# Binder interface review: a Bacteroidota GTP cyclohydrolase 1 type 2 homolog

The target is a GTP cyclohydrolase 1 type 2 homolog from Bacteroidota, possibly one domain of a larger protein.

Target sequence: MKIKEIVSALERFAPLPLQDGFDNAGLQIGLTDAEATGALLCLDVTEAVLDEAIALGFNLVVSHHPLIFKGYKSITGKDYVERCMLKAIKNDIVIYSAHTNLDNAEWG

The site combines a hydrophobic helix face (Ile6, Ala9, Leu10 and the adjoining Phe13), an open strand edge (Ala39 to Cys42) and a loop bearing His64 and His65. The binder is a 91-residue miniprotein that pairs a short strand with that edge and lays its third helix across the rest.

Starting binder: MSKEDQELFDETFEIALKEISELPDEGYSEEEIKRILQEALLVNFTPEEGEEELKEHIRKYIILQAYGIAADIVLKKFRKKKKKKKKKKNQ

The two are predicted to dock like this:
């Protein structure tokens, strides 16, 4: 089964009617034409989750909270998000994040 | 999205909301609640386990979403109560 088939099925699931058009969710990292070897489902993407995926030989990570929540002008490992991006790309791990309305909260 | 998927989500969400709401009452901090949920919601899935593997993957995803949204709601309310109590004390 290809990762794209899993991602397509996830994208057909509608989230709760908490309307939020500003979430940075969905497919965030990786190429989905590869065969799925396994998936880790988690609340948050962390380096520890990615290390476990690498150890298990899994190439898909699905999270509730988005890993990437803003635009990046450079990716040089400056923070945990950039380090997770680099680790996922270097290990051919696809990251899919669920749709959420957290960015529409009172952070402004 | 099927009717069965929506029912699974709704039933799981009610359970999750109840379970997660009990953690502050048991004395856990916000940080401890986040760690407990991160560990408890980490689930793996291998596509080699059978003919219904995609259906099982979607089920696990629905459960993750239900618990994640419930957690977001509980922790947001917990933060608001803490801020209001702090403002009232400072007045």
């Amino acid at each position: 089964m290809k990762i794209k088939e899993i991602v397509s099925a996830l994208e057909r699931f509608a989230p709760l009617p908490l309307q939020d058009g500003f979430d940075n969710a969905g497919l965030q990292i990786g190429l989905t034409d590869a065969e799925a070897t396994g998936a880790l489902l988690c609340l948050d993407v962390t380096e520890a989750v990615l290390d476990e995926a690498i150890a298990l030989g899994f190439n898909l990570v699905v999270s509730h909270h988005p890993l990437i929540f803003k635009g990046y002008k450079s990716i040089t490992g400056k923070d945990y998000v950039e380090r997770c991006m680099l680790k996922a790309i270097k290990n051919d791990i696809v990251i899919y994040s669920a749709h959420t309305n957290l960015d529409n909260a009172e952070w402004g | 999205m099927s009717k069965e998927d929506q029912e699974l989500f709704d039933e799981t969400f009610e359970i999750a909301l109840k379970e997660i709401s009990e953690l502050p009452d048991e004395g856990y901090s916000e940080e401890e609640i986040k760690r407990i949920l991160q560990e408890a919601l980490l689930v793996n899935f291998t596509p080699e386990e059978g003919e219904e593997e995609l259906k099982e993957h979607i089920r696990k995803y629905i459960i993750l979403q239900a618990y994640g949204i419930a957690a977001d709601i509980v922790l947001k309310k917990f933060r608001k109560k803490k801020k209001k109590k702090k403002k009232k004390k400072n007045q």

All structures and outcomes here are computed, and none comes from an experiment. Each variant is made from the best design so far and compared with it.

## The strand edge and its flanks

Gln38→Asn/Gln65→Asn is inferior by the score. In the binder's second helix, Asn38 keeps the hydrogen bond to the backbone of target Asp44 and adds one to that of Leu43. In the third helix, Asn65 still bonds to target His64 but no longer packs on Phe13 and Ala98. That lost packing may be the cost, though the two substitutions are not separated.

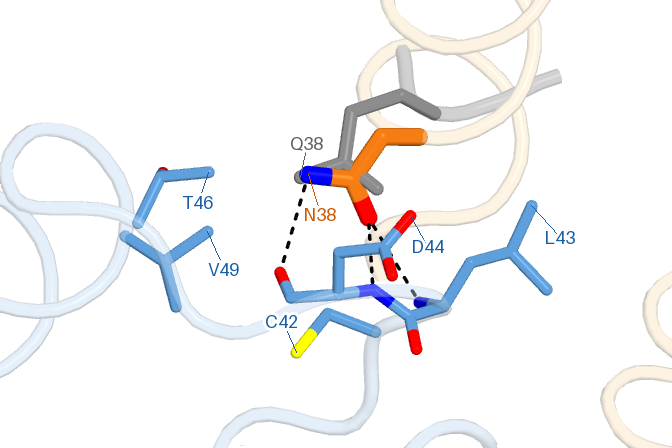
Gln38→Asn near target Leu43 and Asp44, with the old side chain gray, the new one orange and target residues blue. The close-ups each come from a single predicted structure, whose polar contacts are dashed; the description keeps to bonds found in a majority of the models.

With Asn44→Arg in the binder's strand, predicted affinity increases. Asparagine packs on target Phe58, whereas arginine lies against Leu40 and Leu56 and forms a salt bridge with Glu52. Its long aliphatic stem and charged tip plausibly suit a hydrophobic patch bordered by an acid. Arg44 is carried forward.

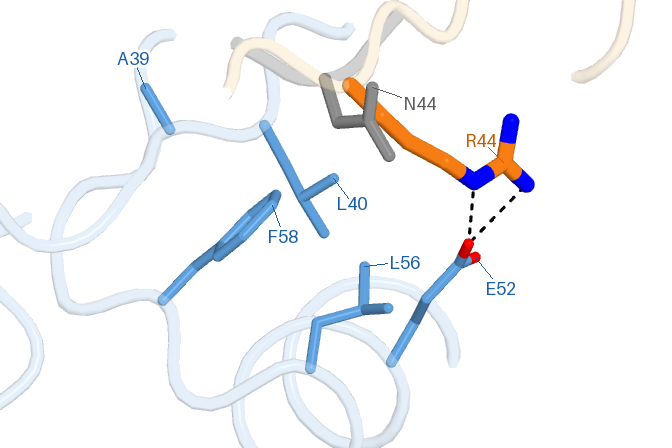
Asn44→Arg with target Leu40, Glu52, Leu56 and Phe58.

The calculation strongly disfavors Leu42→Val. In the loop just before the binder's strand, leucine packs on target Leu40, while valine only grazes Leu40, Leu41, Cys42 and Glu52. The shorter, β-branched side chain probably lacks the reach to fill this space.

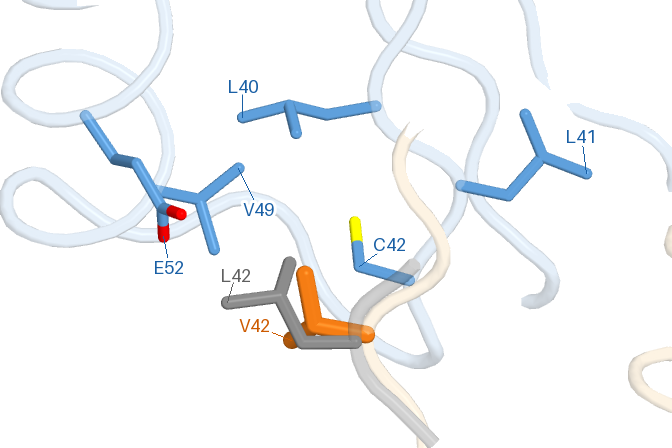
Leu42→Val beside target Leu40, Leu41, Cys42 and Glu52.

Gln38→Phe lowers predicted affinity sharply. The ring packs on target Val49, but the hydrogen bond to the Asp44 backbone disappears. An exposed loop backbone needs a polar partner, and the new hydrophobic contact seems a poor replacement.

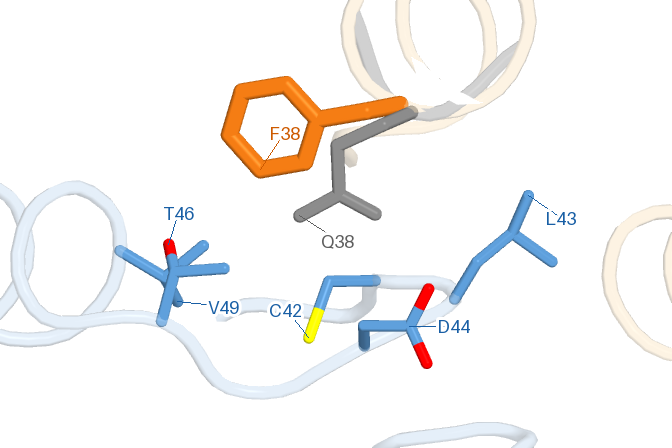
Gln38→Phe with target Asp44 and Val49.

## The histidine loop and the strand pairing

Gly68→Ser/Asp72→Leu is far inferior by the score. Before the change, binder Gly68 sits lightly against target Leu43 and His64, and Asp72 hydrogen-bonds to His64 and His65. Afterwards the complex cannot be modelled with confidence. Leucine cannot make those bonds and serine may crowd the loop, but this variant does not distinguish the effects.

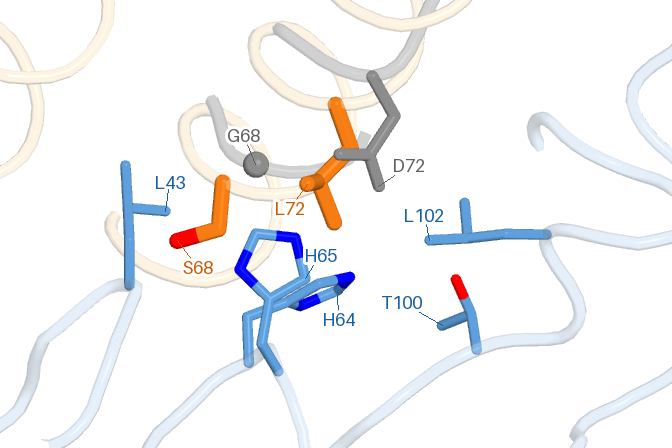
Gly68→Ser/Asp72→Leu near target Leu43, His64, His65 and Leu102.

Gln65→Met/Ile69→Ala, both in the third helix, is disfavored by the calculation. Met65 packs on target Pro15 and Thr100, giving up glutamine's contact with Phe13 and its hydrogen bond to His64. Ala69 meets Leu102, where isoleucine only brushed His64. As with Asn65, loss of Phe13 packing accompanies the decline, without being established as its cause.

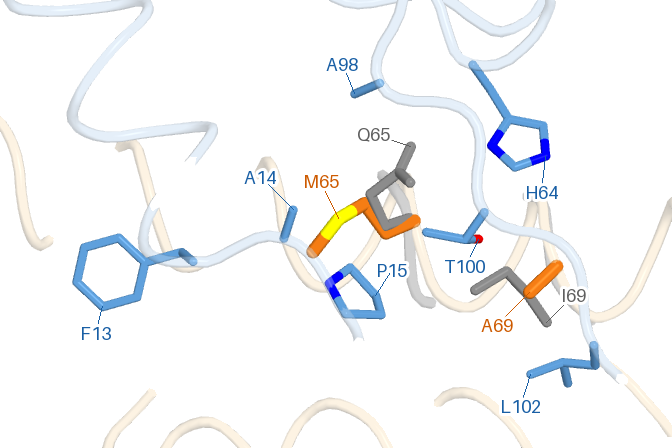
Gln65→Met/Ile69→Ala among target Phe13, Pro15, His64, Thr100 and Leu102.

Lys34→Glu/Val43→Phe leaves predicted affinity essentially unchanged. Binder position 34, in the second helix, has no stable target contact with either charge. Phe43 retains the backbone hydrogen bond to target Leu41 and adds packing on it. Strand pairing uses main-chain atoms, which may explain the tolerance. Neither substitution is kept.

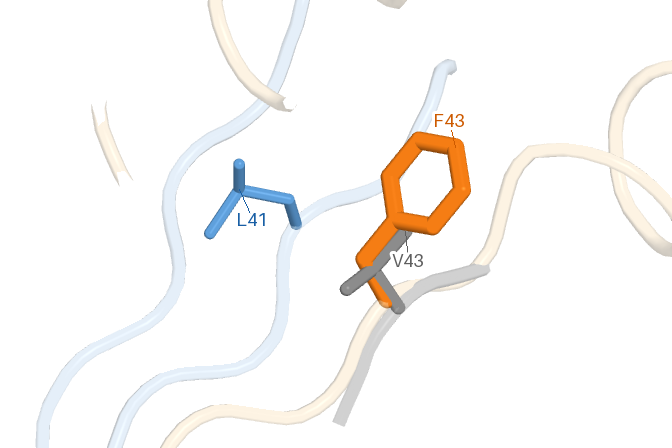
Val43→Phe against target Leu41.

For Asp72→Leu alone, the decrease in predicted affinity is large. The aspartate's hydrogen bonds to target His64 and His65 cannot form, and again no reliable binding arrangement emerges. This substitution is therefore enough for the loss seen alongside Ser68, suggesting that the carboxylate anchors the third helix.

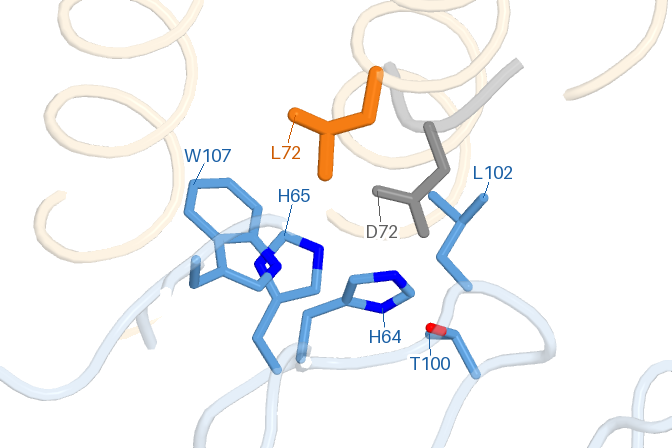
Asp72→Leu near target His64 and His65, with the variant laid onto the earlier design's pose.

## The hydrophobic face and the Leu43 rim

The calculation heavily disfavors Leu42→Ser/Tyr61→Met. Ser42 loses the packing on target Leu40 and makes only glancing contact with Leu41 and Cys42. In the third helix, Tyr61 spans target Leu10, Phe13 and Val62, while methionine keeps only Leu10 of these and adds Leu41. Since Val42 alone is also costly, the result does not show how much the aromatic ring matters.

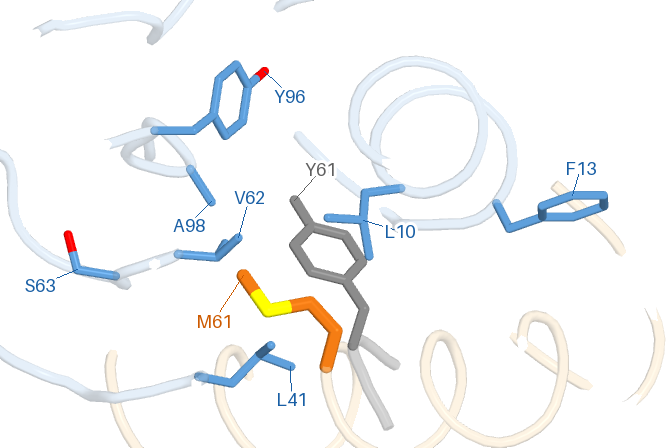
Tyr61→Met among target Leu10, Phe13, Leu41 and Val62.

Leu54→Ile/Leu64→Trp is about level by the score and is not kept. Near the start of the third helix, Ile54 loses leucine's contacts with target Met1, Ile6 and Ala9. Farther along, Trp64 extends from Cys42 onto Leu41, Val62, Ser63, His64 and Ala98. A gain may offset a loss, or both substitutions may matter little.

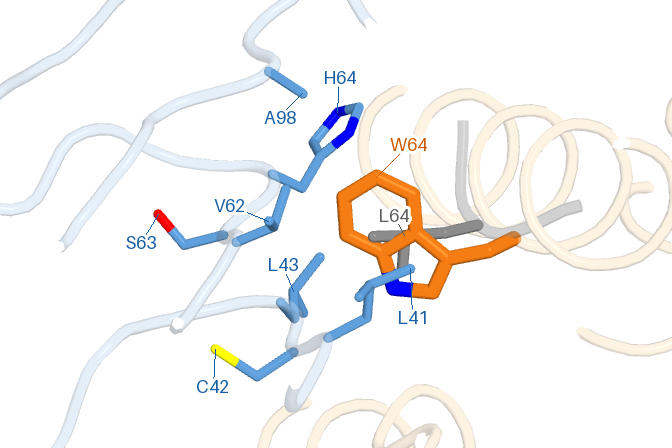
Leu64→Trp with target Leu41, Cys42, Val62, Ser63, His64 and Ala98.

Predicted affinity falls steeply with Leu37→Phe in the second helix. Both side chains make only marginal contact with target Leu43. Small contact changes appear elsewhere in the binder, but they offer no clear explanation for so large an effect.

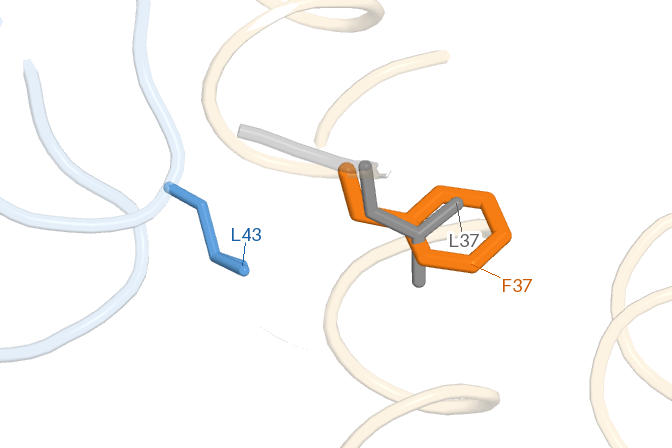
Leu37→Phe next to target Leu43.

Thr46→Lys/His57→Phe is superior by the score. In the loop after the binder's strand, Lys46 packs on target Phe58, which threonine only skims. In the third helix, His57 contacts just Ile6, whereas phenylalanine reaches Ile6, Leu10, Ala39 and Leu41. A nonpolar ring plausibly suits this pocket between the target's helix and strand, although neither substitution is tested alone. Both are carried forward with Arg44.

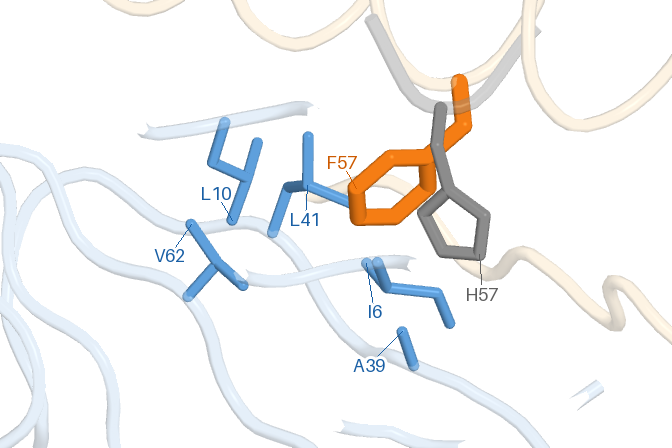
His57→Phe among target Ile6, Leu10, Ala39 and Leu41.

## Around Cys42, Asp44 and His64

Gln38→Lys/Gln65→Val is strongly disfavored by the calculation. Lys38 forms a salt bridge with target Asp44 and packs on Leu43, Asp44 and Trp107, but loses the backbone hydrogen bond. Val65 gives up both Phe13 packing and the bond to His64, and the backbone of binder Gly68 also loses its bond to that histidine. The new charge pair apparently cannot make up for these losses.

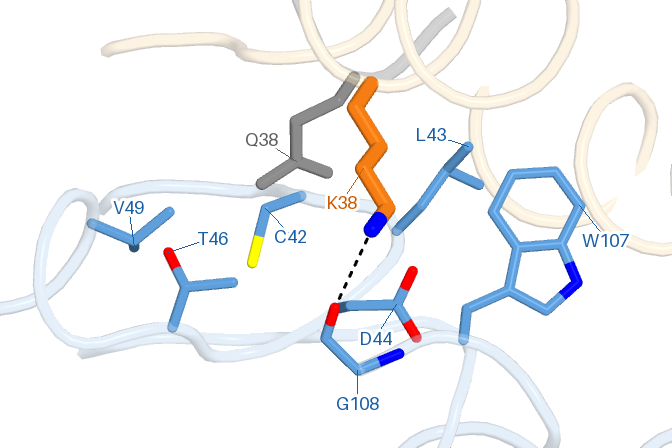
Gln38→Lys with target Leu43, Asp44 and Trp107.

With Ile15→Lys/Leu64→Asn, predicted affinity decreases. Binder position 15, in the first helix, makes no lasting target contact before or after. Leu64 packs on target Cys42 and His64, while asparagine only brushes them and Leu41. The bond from binder Gly68 to His64 is lost too, so the contacts point toward position 64.

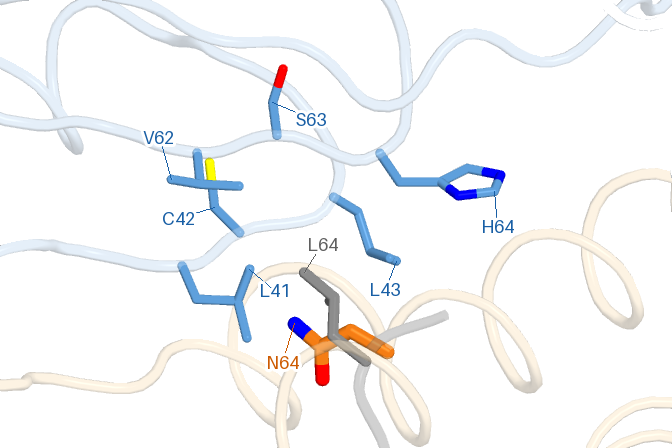
Leu64→Asn near target Leu41, Cys42 and His64.

Leu64→Asn by itself is likewise inferior by the score, so Lys15 is not needed to explain the decline. Here asparagine packs on target Leu41 but again gives up the packing on Cys42 and His64. Together with the tolerated Trp64 variant, this suggests that the position needs a sizeable nonpolar surface.

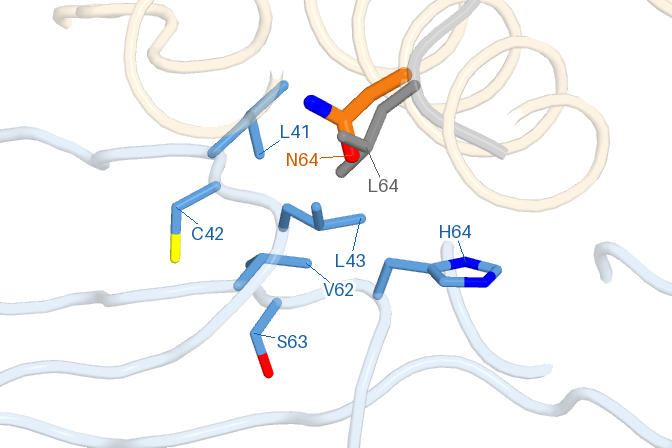
Leu64→Asn with target Leu41, Cys42, Val62 and His64.

## The borders of the interface

Pro47→Asp/Asp72→Glu brings a large decrease in predicted affinity. The binder's loop residue Pro47 packs on target Met1 and Gly38, whereas aspartate finds no consistent partner. The binder docks differently, with Glu72 forming a salt bridge to target Arg12 in place of aspartate's contacts with His64, His65 and Leu102. Keeping the negative charge does not preserve the arrangement here, though either substitution could cause the shift.

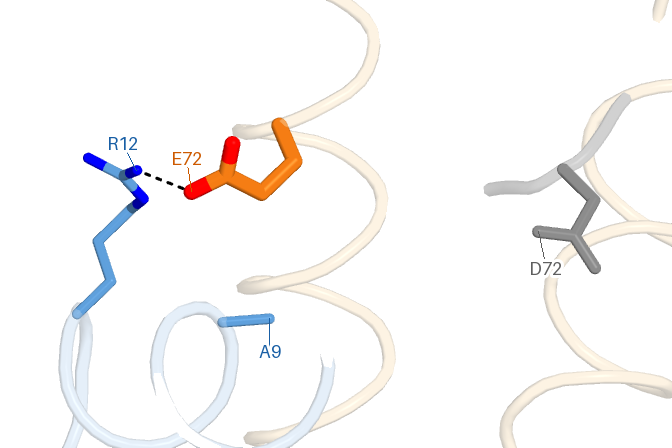
Asp72→Glu with target Ala9 and Arg12, with the old binder laid onto the new pose.

The calculation disfavors Leu54→Ser/Gly68→Phe. Ser54 keeps only a faint contact with target Met1, where leucine packs on Met1, Ile6 and Ala9. Phe68 packs on Cys42, Leu43 and His64 but lacks glycine's backbone hydrogen bond to His64. Binder Phe57, Tyr61 and Leu64 also shed contacts, perhaps because the ring displaces the helix, though Ser54 may contribute.

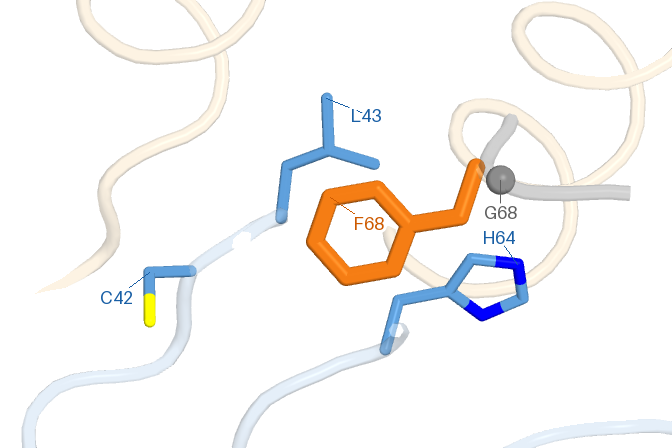
Gly68→Phe against target Cys42, Leu43 and His64.

Leu37→Thr is much inferior by the score. Threonine packs on target Leu43 more than leucine does, yet binder Gly68 loses its hydrogen bond to His64. Because phenylalanine is also costly here, leucine may help position the binder's own helices, an inference the target contacts cannot confirm.

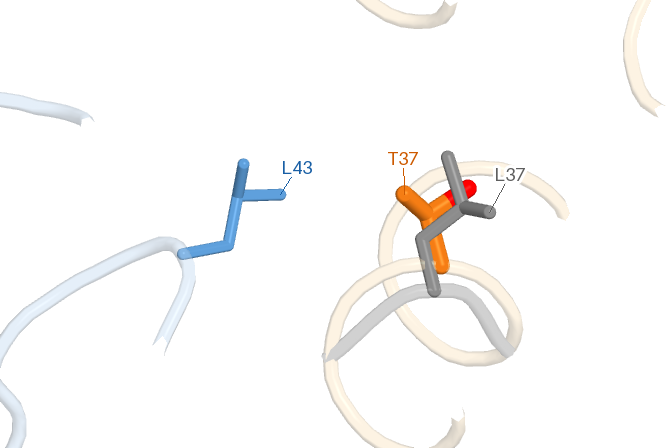
Leu37→Thr beside target Leu43.

## The resulting design

The best design overall carries Asn44→Arg/Thr46→Lys/His57→Phe. It is far superior to the starting binder by the score, and its interface is predicted with confidence.

Final binder: MSKEDQELFDETFEIALKEISELPDEGYSEEEIKRILQEALLVRFKPEEGEEELKEFIRKYIILQAYGIAADIVLKKFRKKKKKKKKKKNQ

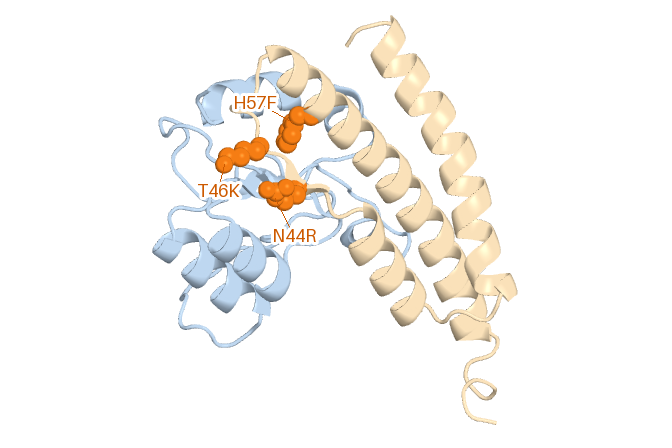
The whole final complex, with the target pale blue, the binder pale orange and the side chains that differ from the start as orange spheres.

## What the target wants

Along the strand edge, the predictions favor backbone pairing of binder Val43 and Phe45 with target Leu41 and Ala39, flanked by Leu42 on target Leu40. Arginine is favored at binder position 44. Its packing on Leu40 and Leu56 persists in the final model, while its salt bridge to Glu52 does not. Lys46 rests on target Phe58.

On the hydrophobic face, the predictions favor substantial nonpolar side chains along the third helix. Binder Leu54, Phe57, Ile58, Tyr61 and Ile62 cover target Ile6, Ala9, Leu10 and Phe13, and Leu64 covers Cys42. The support for Phe57 is shared with Lys46.

At the loops, the predictions favor well-placed hydrogen bonds: binder Asp72 to target His64 and His65, Gln65 and the Gly68 backbone to His64, and Gln38 to the Asp44 backbone. The clearest substitutions to avoid are leucine at 72, phenylalanine at 38, valine at 42, asparagine at 64, and phenylalanine or threonine at 37. Variants that gain packing or a salt bridge while losing these hydrogen bonds are consistently disfavored by the calculation.